Substitutions in a minibinder against a Photorhabdus protein

The starting design was an 85-residue minibinder that laid its first two helices and neighbouring loops across the strands and loops of a protein, or possibly one domain of it, from Photorhabdus luminescens subsp. laumondii TTO1.

Target sequence: MAILVNDNKININGHLIIFNQKIIKAIEIDNGSVLVLTDIPIGDDGLNNLFSYTNNGEFLWQIEPSDLQKEGQISYPYEGLNVVEGQYFVVDFYGRRIFFDPHTGLFLSRDVVK

Starting binder: NDPLSEYSFEEQLGRMRSAIYAFDDEEEIQRHAERFLKLVAKAFTLEEHGRVLGEAAKVVRSPRVYEKIYRAALKAAGLIPENAN

Structure prediction before any mutation:
Amino acid sequence: MAILVNDNKININGHLIIFNQKIIKAIEIDNGSVLVLTDIPIGDDGLNNLFSYTNNGEFLWQIEPSDLQKEGQISYPYEGLNVVEGQYFVVDFYGRRIFFDPHTGLFLSRDVVK
Amino acid sequence: NDPLSEYSFEEQLGRMRSAIYAFDDEEEIQRHAERFLKLVAKAFTLEEHGRVLGEAAKVVRSPRVYEKIYRAALKAAGLIPENAN
Repeated sequence: MAILVNDNKININGHLIIFNQKIIKAIEIDNGSVLVLTDIPIGDDGLNNLFSYTNNGEFLWQIEPSDLQKEGQISYPYEGLNVVEGQYFVVDFYGRRIFFDPHTGLFLSRDVVK
Repeated sequence: NDPLSEYSFEEQLGRMRSAIYAFDDEEEIQRHAERFLKLVAKAFTLEEHGRVLGEAAKVVRSPRVYEKIYRAALKAAGLIPENAN
């Protein structure tokens, strides 16, 4: 598995994917698919900045936006992506860990580190 | 205006701390702290900026990363221009 990141571009096993924003982080999961977190400026549309691709560069899913994208609140893109003891989560601007299934992108739970 | 103006300083600081404790990468910490200082901390006092820096100092080991966060705090406090240096 060869995953190469350069600014807004990621090469997954010879397949090039070009994003509109800089790539912050990419993580390969156990089935060979790749999670990609992008750097979206605050205030832009498309605040759900986590994407999944197959090991052949085919799009799988994009994460859903956080609950704070409700009417009357300014929404922030996800600030970080991490895995601890096999549990995958994004970190939002408000310091919440939002756990998701890395195969589907569906939210599982959330908490706040104390 | 600060999008989190409805929260107290202590609540905003606590949320910033919770975010940076959840990262495993100093680049993520730096990026978030800089954005927090730029967008949320403009209304904070100089003492409150110092408390933000104190939280960053607990998790950041690289002097280069800390210096970038420190400079972002100076910009938020109006002590240097936003496009300084």

The binder's Leu4, Tyr7 and Arg15 gathered around target Tyr94, while its Ala22 and Phe23 rested on target Val91. Binder Asp24 and Glu28 formed salt bridges with target Lys25, and binder Arg31, His32 and Arg35 faced the acidic patch of target Asp39 and Glu79. All structures and effects on binding were computed, not measured. Each round altered the template, meaning the best design up to that point.

Round 1 changed arginine 15, which lay against target Tyr94 from the first helix, to methionine. Predicted affinity rose, and the variant became the template. Met15 kept the same contact, suggesting that an uncharged, flexible side chain suited the aromatic ring better.

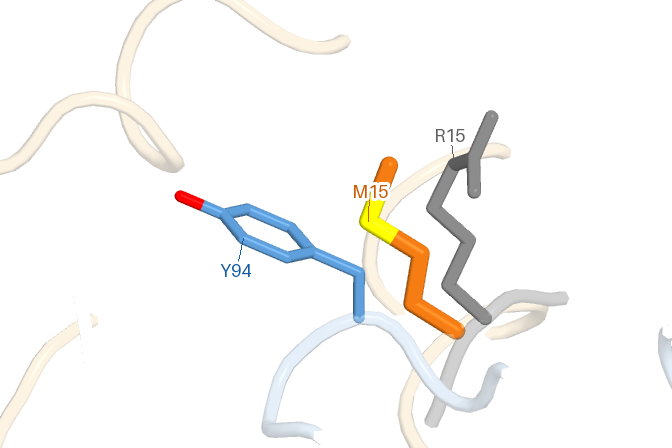
Arginine 15 to methionine beside target Tyr94, with the old side chain gray, the new one orange and the target residue blue. The close-ups each come from a single predicted structure, whose polar contacts are dashed; only those that persist from model to model count as bonds in the text.

Round 2 paired aspartate 2 to tyrosine with aspartate 24 to asparagine, both in loops. Asp2 had grazed target Tyr76, while Asp24 had bridged to target Lys25 and touched Asn82. Predicted affinity fell, so the template stood. Tyr2 found no steady partner, and Asn24 only brushed target Asn82. The lost salt bridge was a plausible cause, though neither substitution was tested alone.

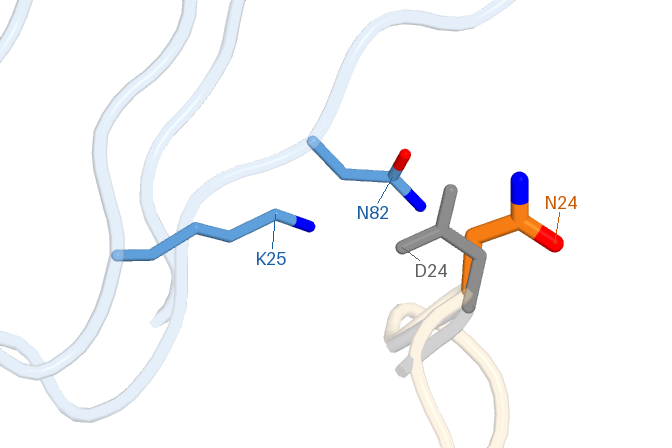
Aspartate 24 to asparagine, with target Lys25 and Asn82.

Round 3 changed aspartate 2, at the edge of target Tyr76, to glutamate, and alanine 22 to leucine. Ala22, in the first helix, had nestled against target Val91 and Arg97, its backbone hydrogen-bonded to Asn82. A steep fall in predicted affinity ruled the pair out. The binder could not be placed reliably, perhaps because leucine was too large for alanine's space.

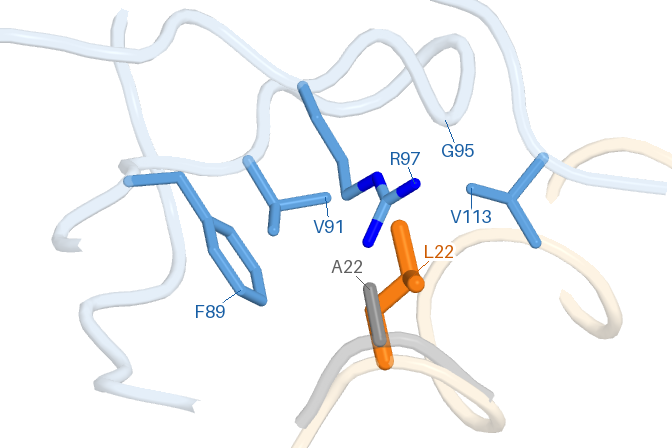
Alanine 22 to leucine among target Phe89, Val91, Gly95, Arg97 and Val113.

Round 4 combined phenylalanine 23 to tyrosine with leucine 39 to isoleucine. Phe23, between the helices, had covered target Glu79, Gly80 and Val91; Leu39, in the second helix, had met target Ile42, Tyr76 and Phe93. Predicted affinity held about level, and the template was retained. Tyr23 kept target Gly80 and Val91, and Ile39 kept target Ile42 and Phe93. Contacts gained and lost elsewhere may have balanced out.

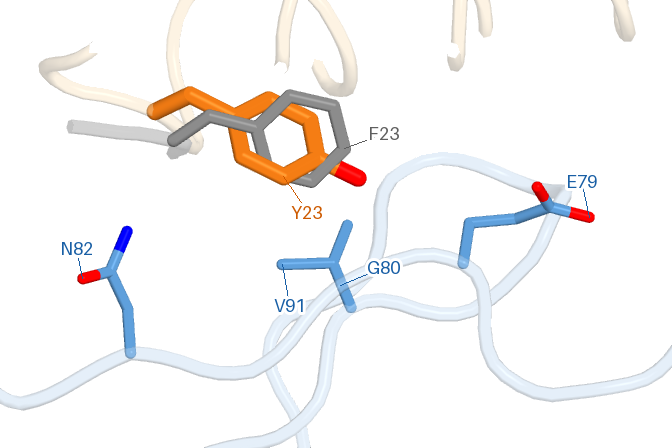
Phenylalanine 23 to tyrosine, with target Glu79, Gly80, Asn82 and Val91.

Round 5 took tyrosine 21, a first-helix residue skimming target Val113, to tryptophan, and aspartate 24, the partner of target Lys25, to threonine. Predicted affinity dropped, and neither was kept. Trp21 only grazed target Val113 and Lys114, while Thr24 hydrogen-bonded to target Asn82. As in round 2, the missing salt bridge may have been the cost.

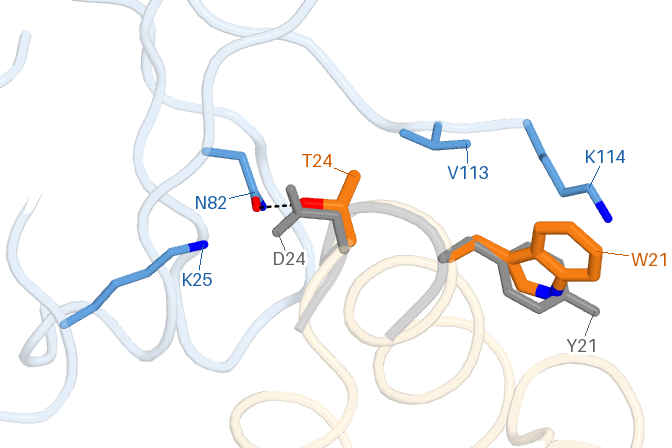
Aspartate 24 to threonine and tyrosine 21 to tryptophan, with target Lys25, Asn82, Val113 and Lys114.

Round 6 changed leucine 4 to glycine and arginine 31 to tyrosine. Leu4, in the opening loop, had leaned on target Phe93 and Tyr94; Arg31, in the second helix, had touched target Ile24 and paired with Asp39. Predicted affinity fell sharply, and the variant was set aside. No dependable complex emerged. Losing either the hydrophobic contact or the charge pair could have been responsible.

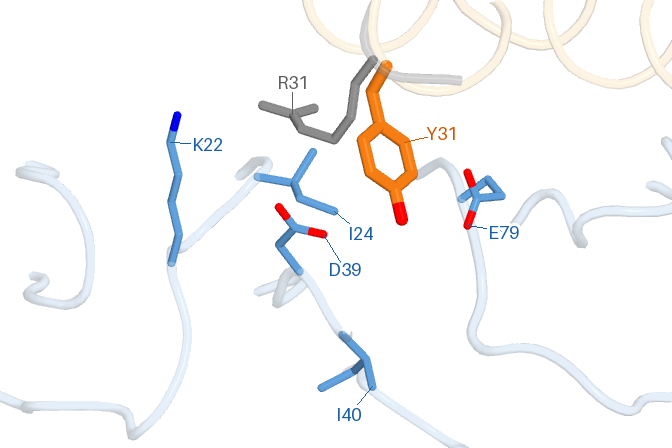
Arginine 31 to tyrosine, laid onto the earlier pose near target Ile24, Asp39 and Glu79.

In round 7, leucine 4 went to tryptophan and phenylalanine 36, in the second helix, to isoleucine. Both had contacted target Phe93, and Leu4 also target Tyr94. The template stayed, as predicted affinity plunged. The binding arrangement became uncertain, possibly because packing around target Phe93 could not accommodate the altered shapes.

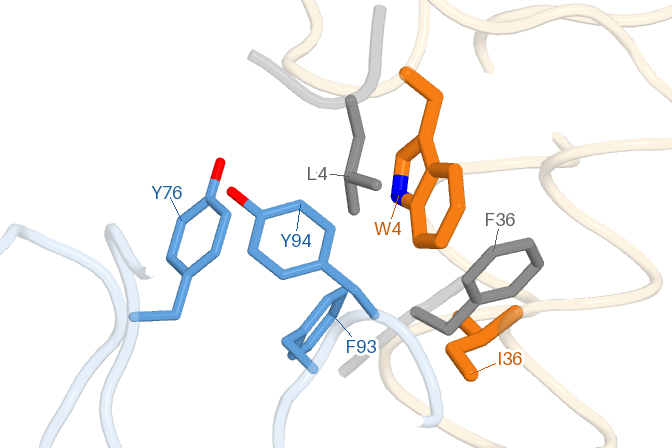
Leucine 4 to tryptophan and phenylalanine 36 to isoleucine, overlaid on the earlier pose with target Tyr76, Phe93 and Tyr94.

Round 8 changed only aspartate 2, in slight contact with target Tyr76, to lysine. Predicted affinity was essentially unchanged, and the template remained. The backbone of Lys2 hydrogen-bonded to target Tyr94 and binder Asn1 bonded to target Arg96, but binder Pro3 left target Tyr76. Charge at position 2 seemed to matter little.

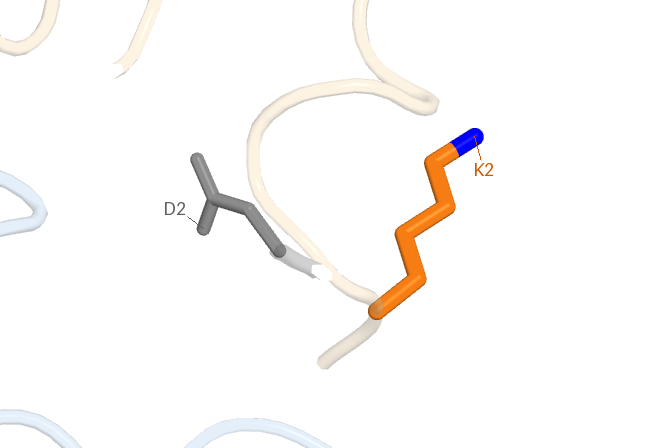
Aspartate 2 to lysine, with the old binder laid onto the new pose and no target residue near enough to draw.

Round 9 converted phenylalanine 23 to asparagine and aspartate 24 to asparagine. The former had rested on target Glu79, Gly80 and Val91, and the latter had engaged target Lys25 and Asn82. Predicted affinity fell far below the template's, and both were discarded. No trustworthy placement remained, probably because the loop gave up a hydrophobic surface and a charge together.

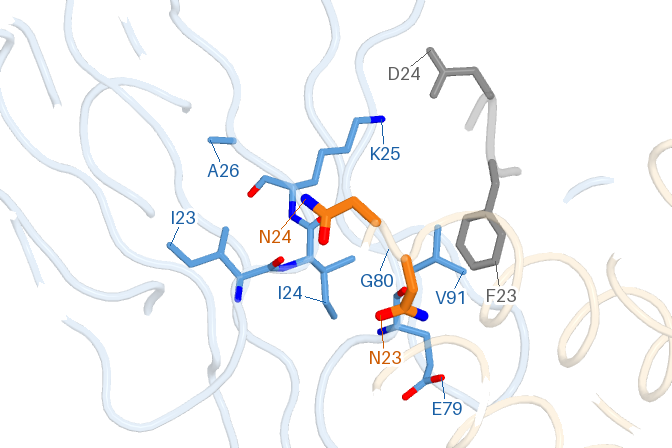
Phenylalanine 23 and aspartate 24, each changed to asparagine, on the earlier pose near target Lys25, Glu79, Gly80 and Val91.

Round 10 changed proline 3, which lay on target Tyr76, to glycine, and phenylalanine 23, over target Glu79, Gly80 and Val91, to methionine. Predicted affinity rose, and both entered the template. Met23 retained target Glu79 and Val91. Gly3 touched the target only lightly, but the backbone of binder Asp2 gained a hydrogen bond to target Tyr76. A freer opening loop or a more adaptable hydrophobic side chain could each have helped.

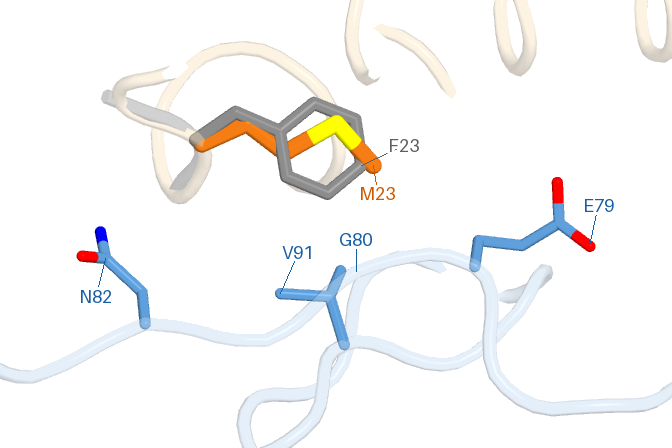
Phenylalanine 23 to methionine, with target Glu79, Gly80, Asn82 and Val91.

Round 11 changed asparagine 1, just reaching target Ile74, to valine, and phenylalanine 36, against target Phe93, to leucine. The result was a large fall in predicted affinity, and neither was adopted. Val1 settled on target Ile42, while Leu36 scarcely reached target Phe93, which also lost binder Val40. Together with round 7, this hinted that position 36 needed its ring, although it was never changed alone.

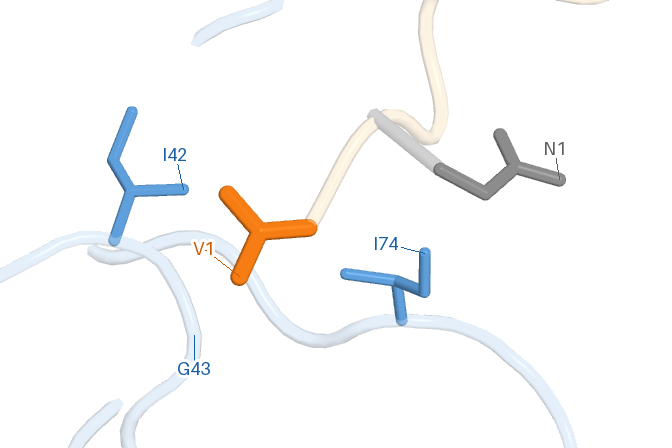
Asparagine 1 to valine near target Ile42, Gly43 and Ile74, with the old binder laid onto the new pose.

Round 12 changed aspartate 2, now bonded through its backbone to target Tyr76, to lysine. Predicted affinity hardly moved, leaving the template in place. Lys2 lost that bond and grazed target Tyr94, while binder Leu4 and Tyr7 picked up contacts with target Tyr76 and Tyr94, respectively. The loop apparently had several comparable ways to sit.

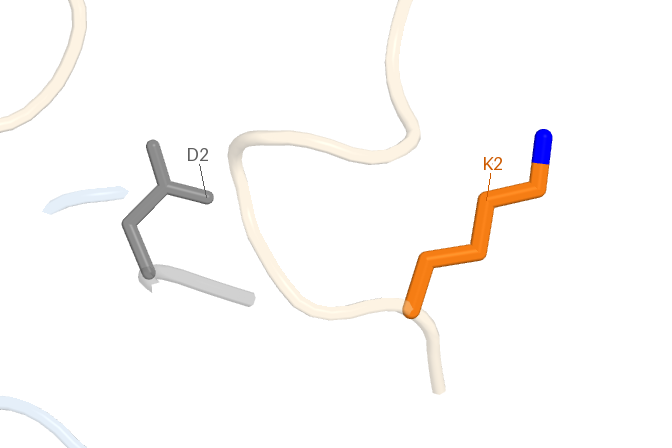
Aspartate 2 to lysine, with the old binder superimposed on the new pose and no target residue within drawing range.

Round 13 combined aspartate 2 to glutamate, at the same backbone bond, with arginine 35 to tryptophan. From the second helix, Arg35 had paired with target Glu79, lain along Ile42 and hydrogen-bonded to the backbone of Ile40. Predicted affinity fell heavily, and the variant was dropped. Its placement was unreliable, plausibly because a bulky neutral ring could not reproduce arginine's polar contacts.

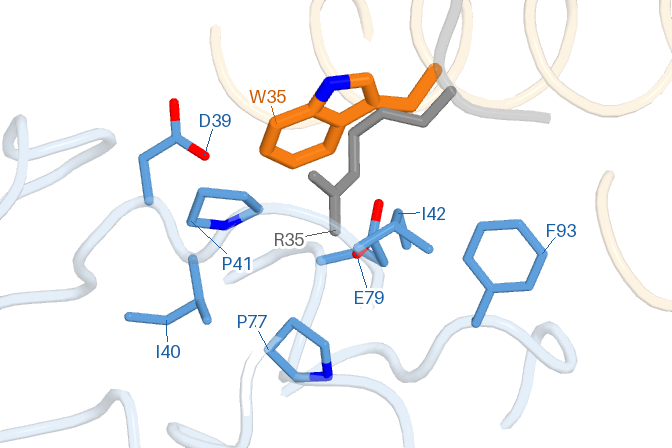
Arginine 35 to tryptophan on the earlier pose, near target Asp39, Ile40, Ile42 and Glu79.

Round 14 changed glutamate 28 to arginine and arginine 35, the partner of target Glu79, to histidine. Glu28, also in the second helix, had bridged to target Lys25 and bonded to the backbone of Leu81. Predicted affinity sank a long way, and the template stood. No reliable complex was obtained. Arg28 may have repelled target Lys25, while the shorter, mostly neutral His35 probably served target Glu79 poorly.

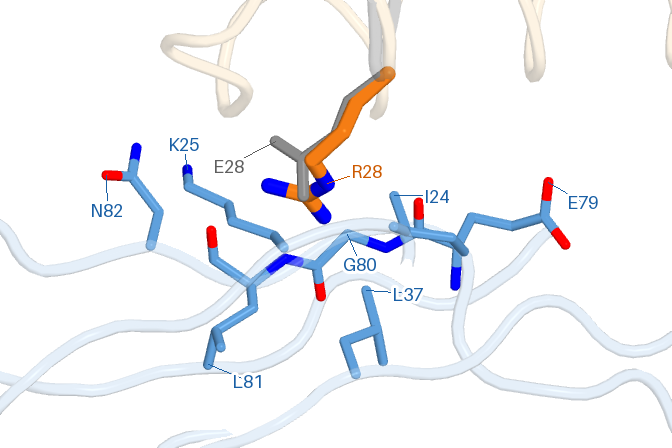
Glutamate 28 to arginine on the earlier pose, near target Lys25, Gly80 and Leu81.

Round 15 made a single substitution, arginine 35 to phenylalanine, at the contact with target Ile40, Ile42 and Glu79. It brought a sharp fall in predicted affinity and was not kept. The binder had no well-defined placement. All three replacements of Arg35 were consistent with a need for a long, positively charged hydrogen-bond donor.

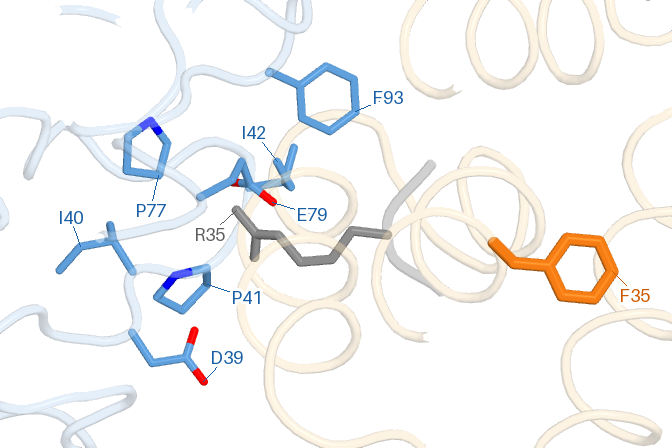
Arginine 35 to phenylalanine on the earlier pose, near target Asp39, Ile40, Ile42 and Glu79.

Round 16 changed methionine 16 to phenylalanine in the first helix and alanine 41 to glycine in the second. Neither had made steady contact with the target. Predicted affinity rose, and both were carried forward. The new residues also lacked steady target contacts, so direct interactions did not explain the gain. Elsewhere, the backbone bond to target Tyr76 shifted from binder Asp2 to Leu4.

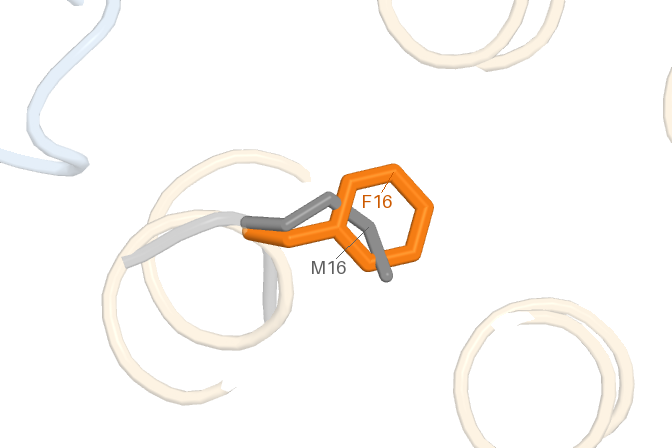
Methionine 16 to phenylalanine, with no target residue close enough to draw.

The round 16 variant was the best overall, with predicted affinity far above the start and a confidently modelled interface. It carried Gly3, Met15, Phe16, Met23 and Gly41.

Final binder: NDGLSEYSFEEQLGMFRSAIYAMDDEEEIQRHAERFLKLVGKAFTLEEHGRVLGEAAKVVRSPRVYEKIYRAALKAAGLIPENAN

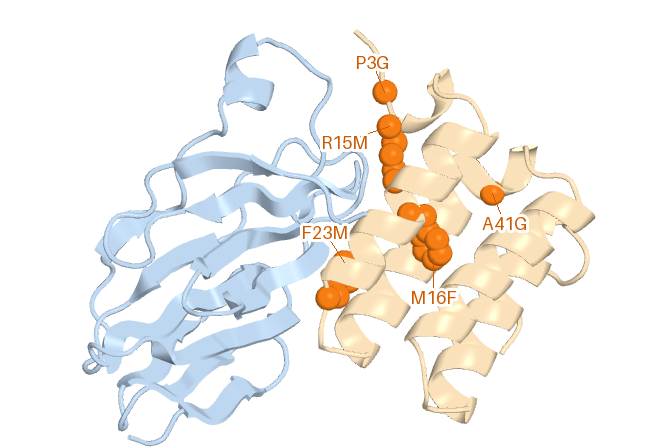
The whole final complex, with the target pale blue, the binder pale orange and side chains that differ from the start as orange spheres.

The predictions favored a binder that matched both charged patches: acidic residues at 24 and 28 for target Lys25, and arginines at 31 and 35, alongside His32, for target Asp39 and Glu79. Among these, only Arg35 was tested in isolation. They also favored hydrophobic cover for target Tyr76, Phe93 and Tyr94, supplied by binder Leu4, Met15, Phe36 and Leu39, with a small residue at 22 and a hydrophobic one such as methionine at 23 over target Val91. Binder position 2 tolerated either charge. The changes to avoid, judged mostly from paired substitutions, were removing or reversing the salt-bridging charges, enlarging Ala22, and reshaping Leu4 or Phe36.